A tryptophan sits on a strand of our target, dihydroorotate dehydrogenase, near acidic side chains and a proline-bearing loop. The binder facing it is a nanobody. Every structure and binding verdict here comes from computation rather than measurement.

Target: MKYRMVMYESNYIVVLVTVPNRDVGDEIARFLINDKLAACVNVINGLRSIYYWKGGVEEDNETLLIIKSRKDKLNDLIKSIRERHPYKVPEIIALPIIGGLTEYLEWINETLSRD

Starting nanobody: EVQLVESGGGVVQPGRSLRLSCAASGFTDDIKLMHWVRQAPGKGLEWIGWILKNGFTYYNPSLKSLVTISRDDSTNTLYLQMNSLRAEDTAIYYCARLIMYGHHVEEGYWGKGTLVTVSS

The two are predicted to dock like this:
Amino acid sequence: MKYRMVMYESNYIVVLVTVPNRDVGDEIARFLINDKLAACVNVINGLRSIYYWKGGVEEDNETLLIIKSRKDKLNDLIKSIRERHPYKVPEIIALPIIGGLTEYLEWINETLSRD
Amino acid sequence: EVQLVESGGGVVQPGRSLRLSCAASGFTDDIKLMHWVRQAPGKGLEWIGWILKNGFTYYNPSLKSLVTISRDDSTNTLYLQMNSLRAEDTAIYYCARLIMYGHHVEEGYWGKGTLVTVSS
């Protein structure tokens, strides 16, 4: 049996971005979709951020972006998000999609390949 | 030398509108984010809003309906339009280039401020 190994290092990625509010999130999301840097962006309000800052625990309410794209788009994604993000060092982290529904992953690729 | 210079303050009657300007000079790096902040007599600083280089704005929710921030990159000038002014809007108004790390504001450049007095 010939097994085509779908490497756990597929070309598809999820990028997580924290933004201060939905307005910033929507602006970034629309730009990424229109510029073909992302196939889909989920904008999730109600993010509670709890973190250590200069000797104390801080708590904030923020918005989360879940961005579906390809690895070859990552550098352009980071650049575009930074230009549109109010923070000096925004949270932008990429995770590999190790697998998923084939039709959905193919849709990501087709969407990002259209003119 | 880095400078932020506000102008357009003065005495204005309640209910009127006023536009403040902030001229920025001497910055060696790209000015990504600019703020307007005010301080009423005897009170702490109150953040009004910020604007990104691409023109995207965000405002203090309590002031959102009363103010508009804009910028002109060709002249490196920041504007604050204020409408329906009330006595409680009497304050020194500052423009600032503030650096945000999350919700934390670090290191910044401040103008000298311009006084707005709302009085009949």
């Amino acid at each position: 049996m010939k097994y085509r190994m779908v490497m756990y290092e597929s070309n598809y990625i999820v990028v997580l971005v924290t933004v201060p509010n939905r307005d910033v999130g929507d602006e970034i999301a629309r730009f990424l979709i229109n510029d073909k840097l992302a196939a889909c962006v989920n904008v999730i309000n109600g993010l509670r951020s709890i973190y250590y800052w200069k000797g104390g625990v801080e708590e904030d309410n923020e918005t989360l972006l879940i961005i579906k794209s390809r690895k070859d788009k990552l550098n352009d994604l980071i650049k575009s998000i930074r230009e549109r993000h109010p923070y000096k060092v925004p949270e932008i982290i990429a995770l590999p999609i190790i697998g998923g529904l084939t039709e959905y992953l193919e849709w990501i690729n087709e969407t990002l390949s259209r003119d | 030398e880095v400078q932020l210079v506000e102008s357009g303050g003065g005495v204005v009657q309640p209910g009127r509108s006023l536009r403040l300007s902030c001229a920025a000079s001497g910055f060696t790096d790209d000015i990504k984010l600019m703020h307007w902040v005010r301080q009423a007599p005897g009170k702490g600083l109150e953040w009004i809003g910020w604007i990104l280089k691409n023109g995207f704005t965000y405002y203090n929710p309590s002031l959102k309906s009363l103010v508009t921030i804009s910028r002109d990159d060709s002249t490196n000038t920041l504007y604050l339009q204020m409408n329906s002014l009330r006595a409680e809007d009497t304050a020194i108004y500052y423009c600032a280039r503030l650096i945000m790390y999350g919700h934390h504001v670090e290191e910044g450049y401040w103008g000298k401020g311009t006084l707005v007095t709302v009085s009949s």

Numbering runs sequentially along each chain. The binder's CDR1 and CDR2 loops gather around target Pro86, while CDR3 reaches target Trp53. Each variant changes the working design, meaning the best binder so far.

Will changing binder Asn54, which grazes target Glu83 and Arg84, to Gly make it engage more strongly? No, it is predicted to engage about as strongly, so Asn stays. Glycine makes no lasting contact, and there is probably little to lose.

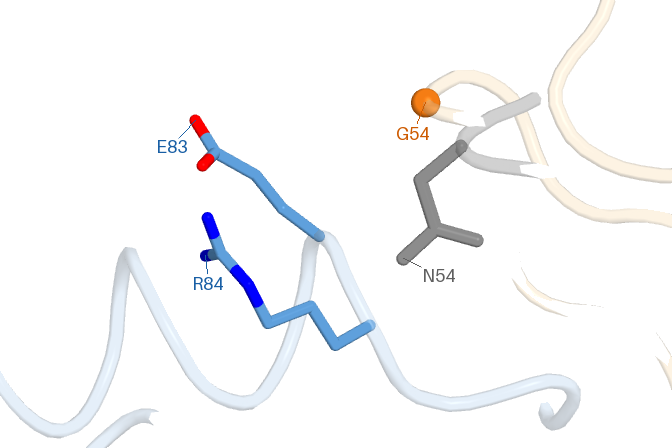
Asn54 to Gly beside target Glu83 and Arg84, with the old side chain gray, the new orange and target residues blue. Each close-up shows one of several predicted models, with close polar atoms joined by dashes; a bond that most other predictions lack is treated as absent in the text.

How does affinity respond to Met100 to Leu plus Gly102 to Asn? In CDR3, Met100 rests on target Tyr87 and shares a backbone hydrogen bond with Lys88, while Gly102 skims Tyr87. Predicted affinity holds steady, and neither is kept. Leucine retains only the backbone bond, while asparagine meets target Tyr51 and Tyr87, perhaps an even trade.

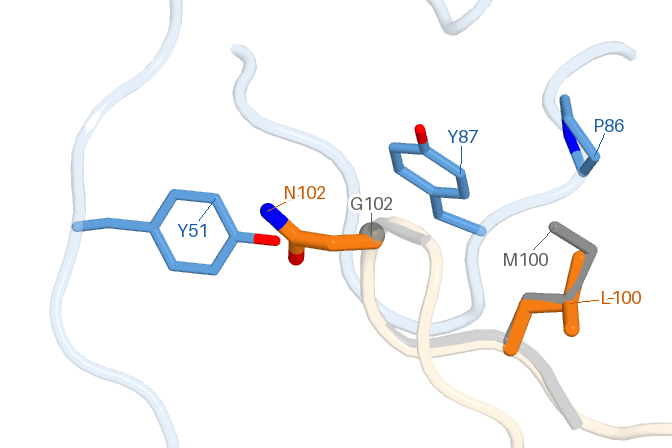
Met100 to Leu and Gly102 to Asn, with target Tyr51, Pro86 and Tyr87.

Does the binder attach better after Lys32 to His? This CDR1 lysine hydrogen-bonds to the target backbone at Arg82, His85 and Tyr87. No, modelled attachment is about as before, and Lys stays. Histidine keeps the His85 bond and leans on target Glu83, which may compensate.

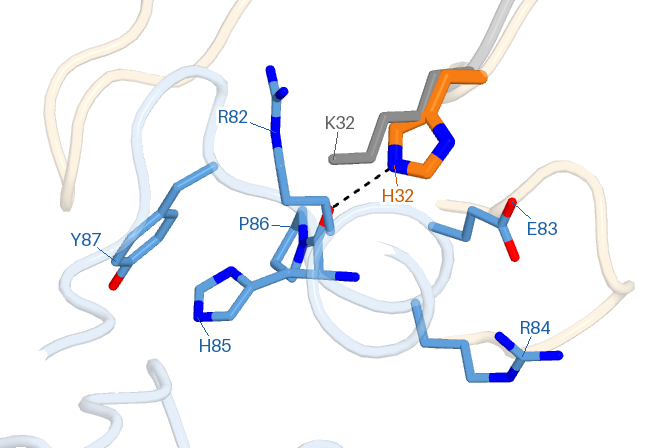
Lys32 to His beside the target stretch from Arg82 to Tyr87.

After Leu33 to Ile and Glu106 to Met, is binding more or less avid? Leu33 touches target Pro86, while Glu106 in CDR3 touches target Trp53 and forms a salt bridge with Lys54. Less avid, the prediction says, so both are dropped. No reliable pose emerges, so the cause could be altered shape, lost charge or both.

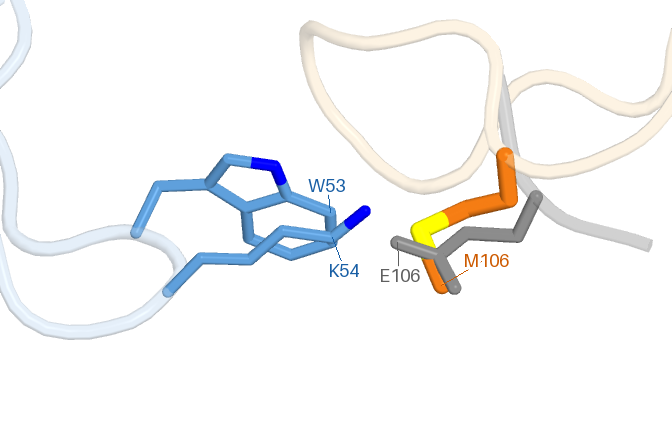
Glu106 to Met, with target Trp53 and Lys54.

Does Leu33 to Tyr with His104 to Gln cost us anything? Leu33 sits against target Pro86, and His104 in CDR3 hydrogen-bonds to target Tyr51 and Trp53, packing against both and Glu58. Yes, much predicted binding is lost, and the pair is discarded. The pose is uncertain, but crowding at the proline and losing histidine's ring are plausible causes.

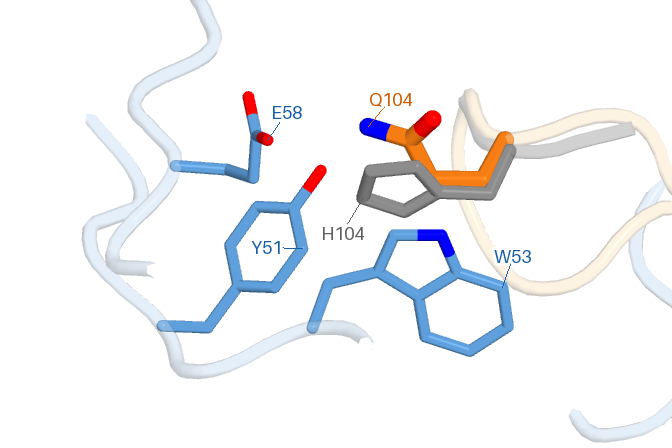
His104 to Gln, with target Tyr51, Trp53 and Glu58.

Is Lys32 to Pro bad news, given lysine's hydrogen bonds to the target backbone? No, the prediction is neutral, and Lys remains. Proline has no stable contact, though binder His103 now meets target Pro20. The lysine's bonds appear dispensable.

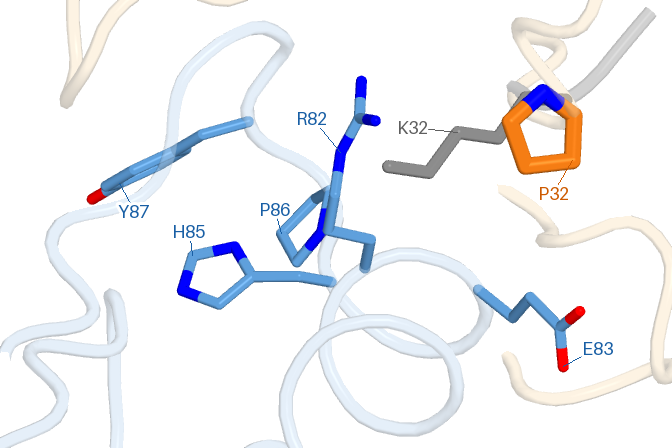
Lys32 to Pro, with target Arg82, His85 and Tyr87.

Will Met100 to Gln and Gly102 to Arg strengthen engagement? Met100 has its Tyr87 packing and Lys88 backbone bond on the target, and Gly102 hardly reaches Tyr87. Yes, predicted engagement is stronger, and this becomes the working design. Glutamine keeps the backbone bond. Arginine lies against target Tyr51, Glu62 and Tyr87 and forms salt bridges with Glu62 and Glu91. Matching that acidic patch likely helps, though neither replacement is tested alone.

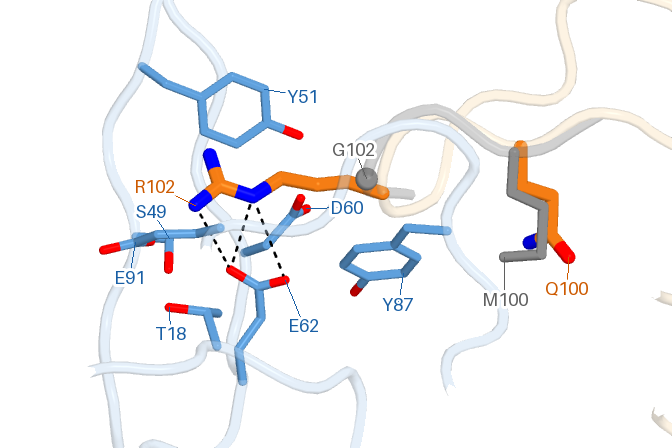
Gly102 to Arg and Met100 to Gln, with target Tyr51, Glu62, Tyr87 and Glu91.

What happens to affinity with Tyr58 to Asn and Tyr101 to Met? Tyr58 in CDR2 touches target Asn21 and Asp23, and Tyr101 in CDR3 touches target Trp53, Lys88 and Val89. Predicted affinity rises, and both carry forward. Asparagine hydrogen-bonds to target Asn21 and meets Val24, while methionine keeps tyrosine's partners. Binder framework residue Lys64 gains a salt bridge to target Asp23, as binder Glu106 loses its bridge to Lys54. Slimmer side chains may let the surfaces settle together.

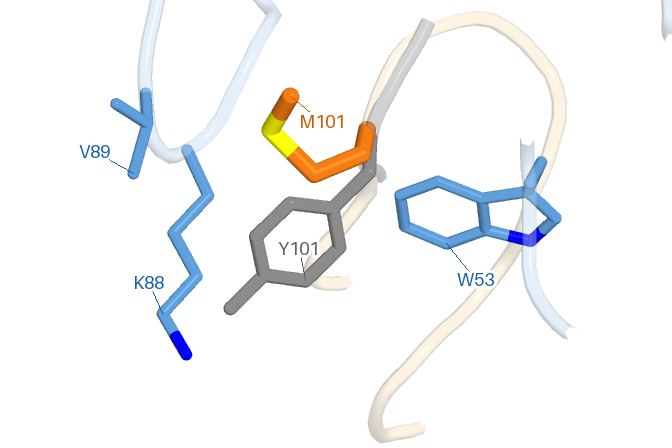
Tyr101 to Met, with target Trp53, Lys88 and Val89.

Is attachment better after Leu52 to Tyr and Phe56 to Asn? Both original CDR2 residues rest on target Arg84, and Phe56 also on Glu27. No, it is predicted to be far poorer, so neither stays. Without a trustworthy pose, we can only suspect excess bulk at 52 or lost nonpolar surface at 56.

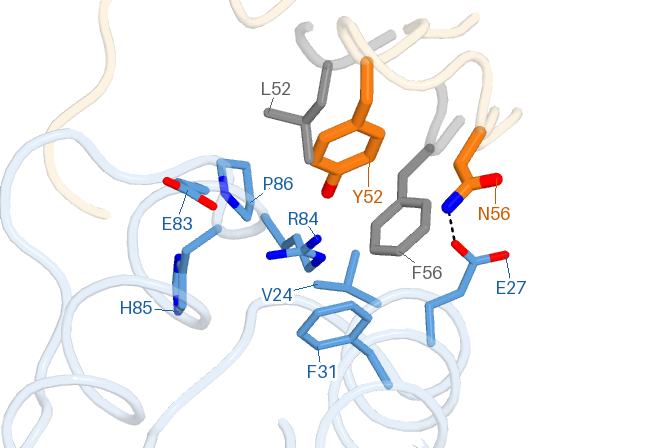
Leu52 to Tyr and Phe56 to Asn, with target Glu27, Arg84 and Pro86.

With Phe56 to Ile and Gln100 to Asp, does the nanobody bind more or less avidly? Phe56 covers target Glu27 and Arg84, and Gln100 holds the backbone bond to target Lys88. Less avidly, by prediction, and the working design stands. Isoleucine keeps both partners, but aspartate loses steady contact, and binder Asn58, Met101 and Arg102 each shed some packing. Aspartate may unsettle CDR3, though isoleucine could share the blame.

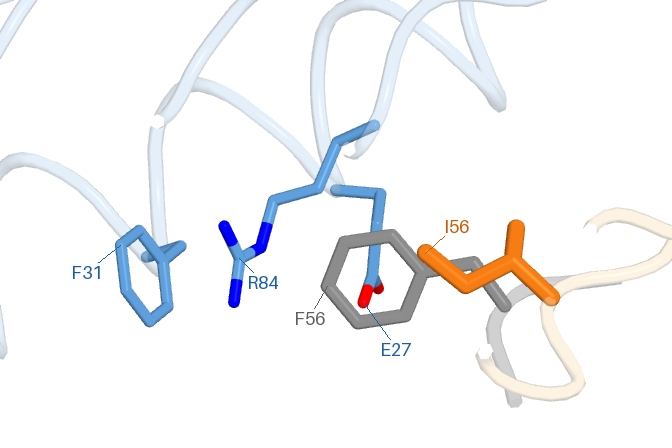
Phe56 to Ile, with target Glu27, Phe31 and Arg84.

Is there a price for Trp50 to Asn with His103 to Tyr? Trp50 in CDR2 spans target Val24 and Pro86, while His103 in CDR3 hydrogen-bonds to target Asp60. Yes, predicted binding falls steeply, and both are rejected. No dependable pose results. Small, polar asparagine seems a poor cover for that nonpolar patch, but the tyrosine may matter too.

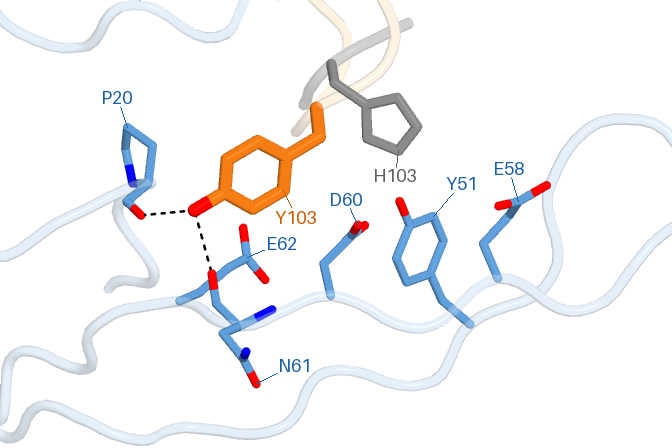
His103 to Tyr, with target Pro20, Tyr51 and Asp60.

Does Asn58 to Tyr with Arg102 to Tyr spell trouble? Asn58 contacts target Asn21 and Val24, while Arg102 pairs with target Glu62 and lies against Tyr51 and Tyr87. Yes, modelled binding suffers badly, and neither is kept. Tyr58 now meets target Val24, Glu27 and the Arg84 backbone, and Tyr102 moves to target Trp53 and Val89. The salt bridges to target Glu62 and Asp23 vanish, as do hydrogen bonds to Asp60 and Tyr51, suggesting a shifted, less complementary fit.

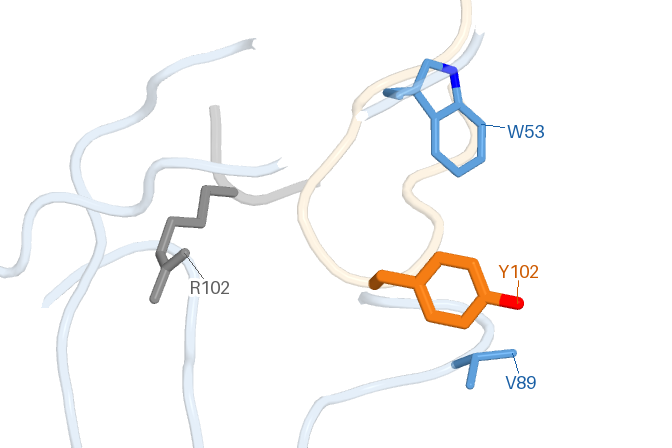
Arg102 to Tyr near target Trp53 and Val89, with the old binder laid onto the new pose.

Will Trp50 to Met and Arg102 to His tighten the grip? Trp50 covers target Val24 and Pro86, and Arg102 engages target Tyr51, Glu62 and Tyr87. No, the computed grip is far weaker, so the working design stays. The pose is unresolved, but shorter, mostly neutral histidine probably cannot match arginine's salt bridge, and methionine lacks tryptophan's broad face.

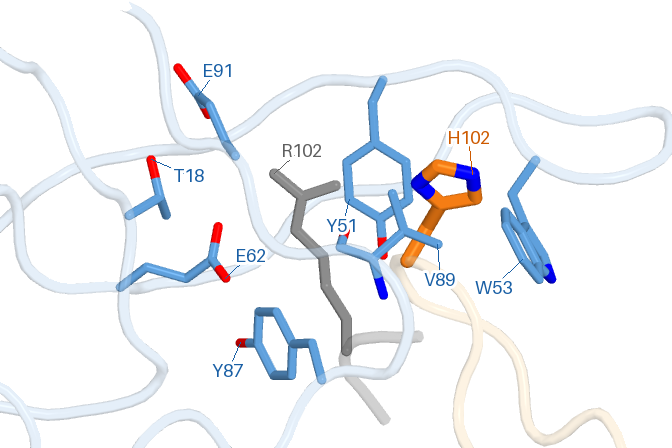
Arg102 to His, laid onto the earlier design's pose, with target Tyr51, Glu62, Tyr87 and Glu91.

Where does affinity go with Leu52 to Phe and Met101 to Val? Leu52 touches target Arg84, and Met101 reaches target Trp53, Lys88 and Val89. Predicted affinity falls sharply, and both are set aside. There is no credible pose to inspect. A ring at 52 again accompanies a large loss, hinting at limited room, but valine may also be too short.

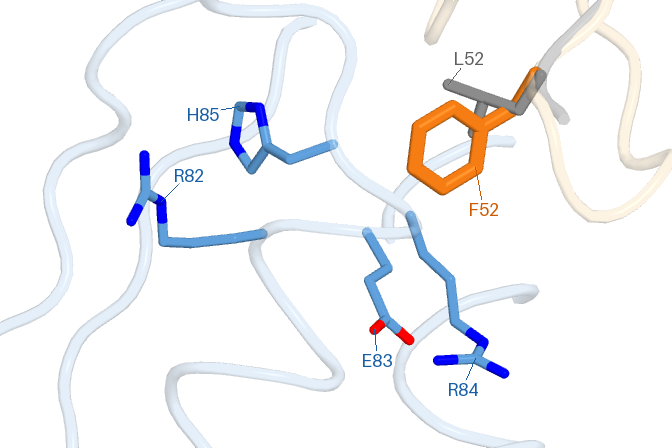
Leu52 to Phe, laid onto the earlier design's pose, with target Arg82 through His85.

Does the binder hold on better when Leu33, resting on target Pro86, changes to Thr? No, it is predicted to hold less well, so Leu stays. Threonine still touches the proline, but binder His104 loses its hydrogen bond to target Trp53. Leucine's shape and nonpolar surface may help seat the wider interface.

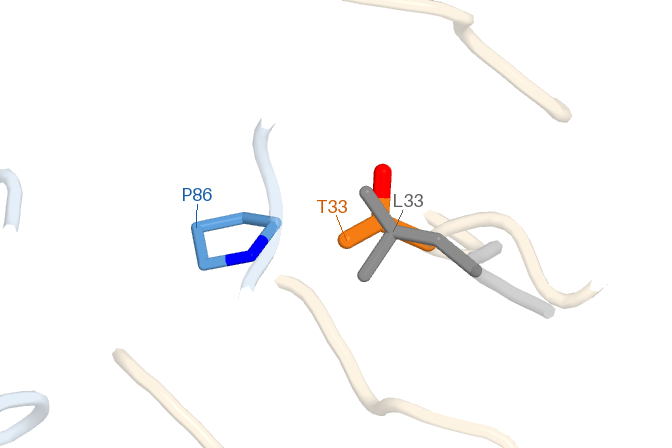
Leu33 to Thr beside target Pro86.

After Asn54 to Val, where the CDR2 asparagine only brushes target Glu83 and Arg84, is binding more or less avid? More avid, it seems from the prediction, and valine joins the working design. It packs against Glu83, plausibly along that side chain's carbons, a contact neither asparagine nor glycine sustains.

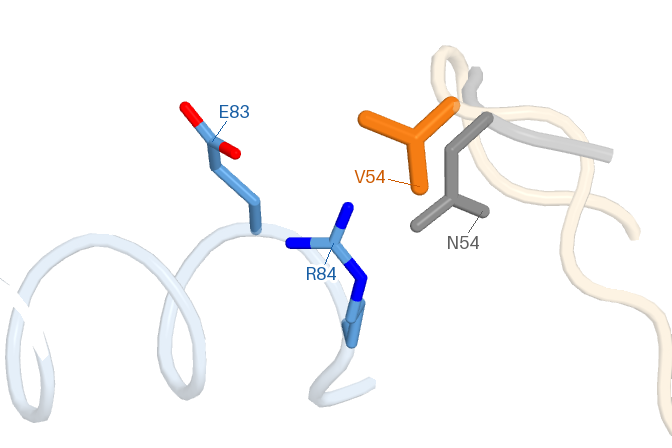
Asn54 to Val, with target Glu83 and Arg84.

The best design overall combines Asn54 to Val, Tyr58 to Asn, Met100 to Gln, Tyr101 to Met and Gly102 to Arg. Its predicted binding is far better than the starting nanobody's, with moderate confidence in the modelled interface.

Final nanobody: EVQLVESGGGVVQPGRSLRLSCAASGFTDDIKLMHWVRQAPGKGLEWIGWILKVGFTNYNPSLKSLVTISRDDSTNTLYLQMNSLRAEDTAIYYCARLIQMRHHVEEGYWGKGTLVTVSS

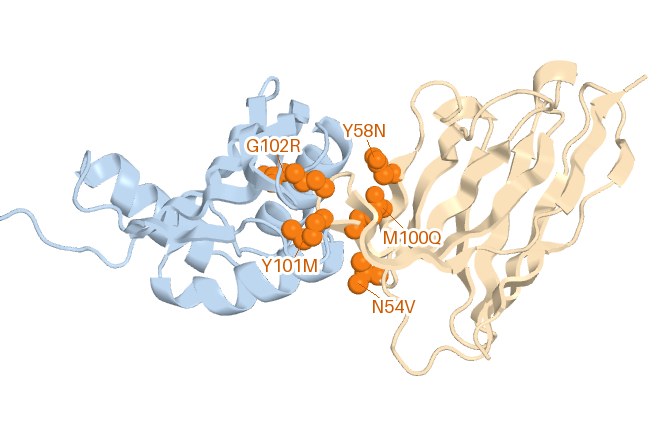
The final complex, with the target pale blue, the binder pale orange and changed side chains as orange spheres.

So what does this target want? Around its Val24, Pro86 and the helix bearing Glu83 and Arg84, the predictions favor nonpolar binder side chains: Leu33, Trp50, Leu52, Val54 and Phe56. Nearby, binder Asn58 and Lys64 supply polar partners for target Asn21 and Asp23. In CDR3, they favor a backbone bond from position 100 to target Lys88, flexible Met101 against target Trp53, long, positive Arg102 toward target Glu62 and Glu91, and hydrogen-bonding histidines at 103 and 104.

Binder position 32 looks tolerant. The predictions disfavor replacing Leu33 and, on the weaker evidence of paired replacements, putting rings at 52 or aspartate at 100, or giving up Trp50, Arg102 or His104.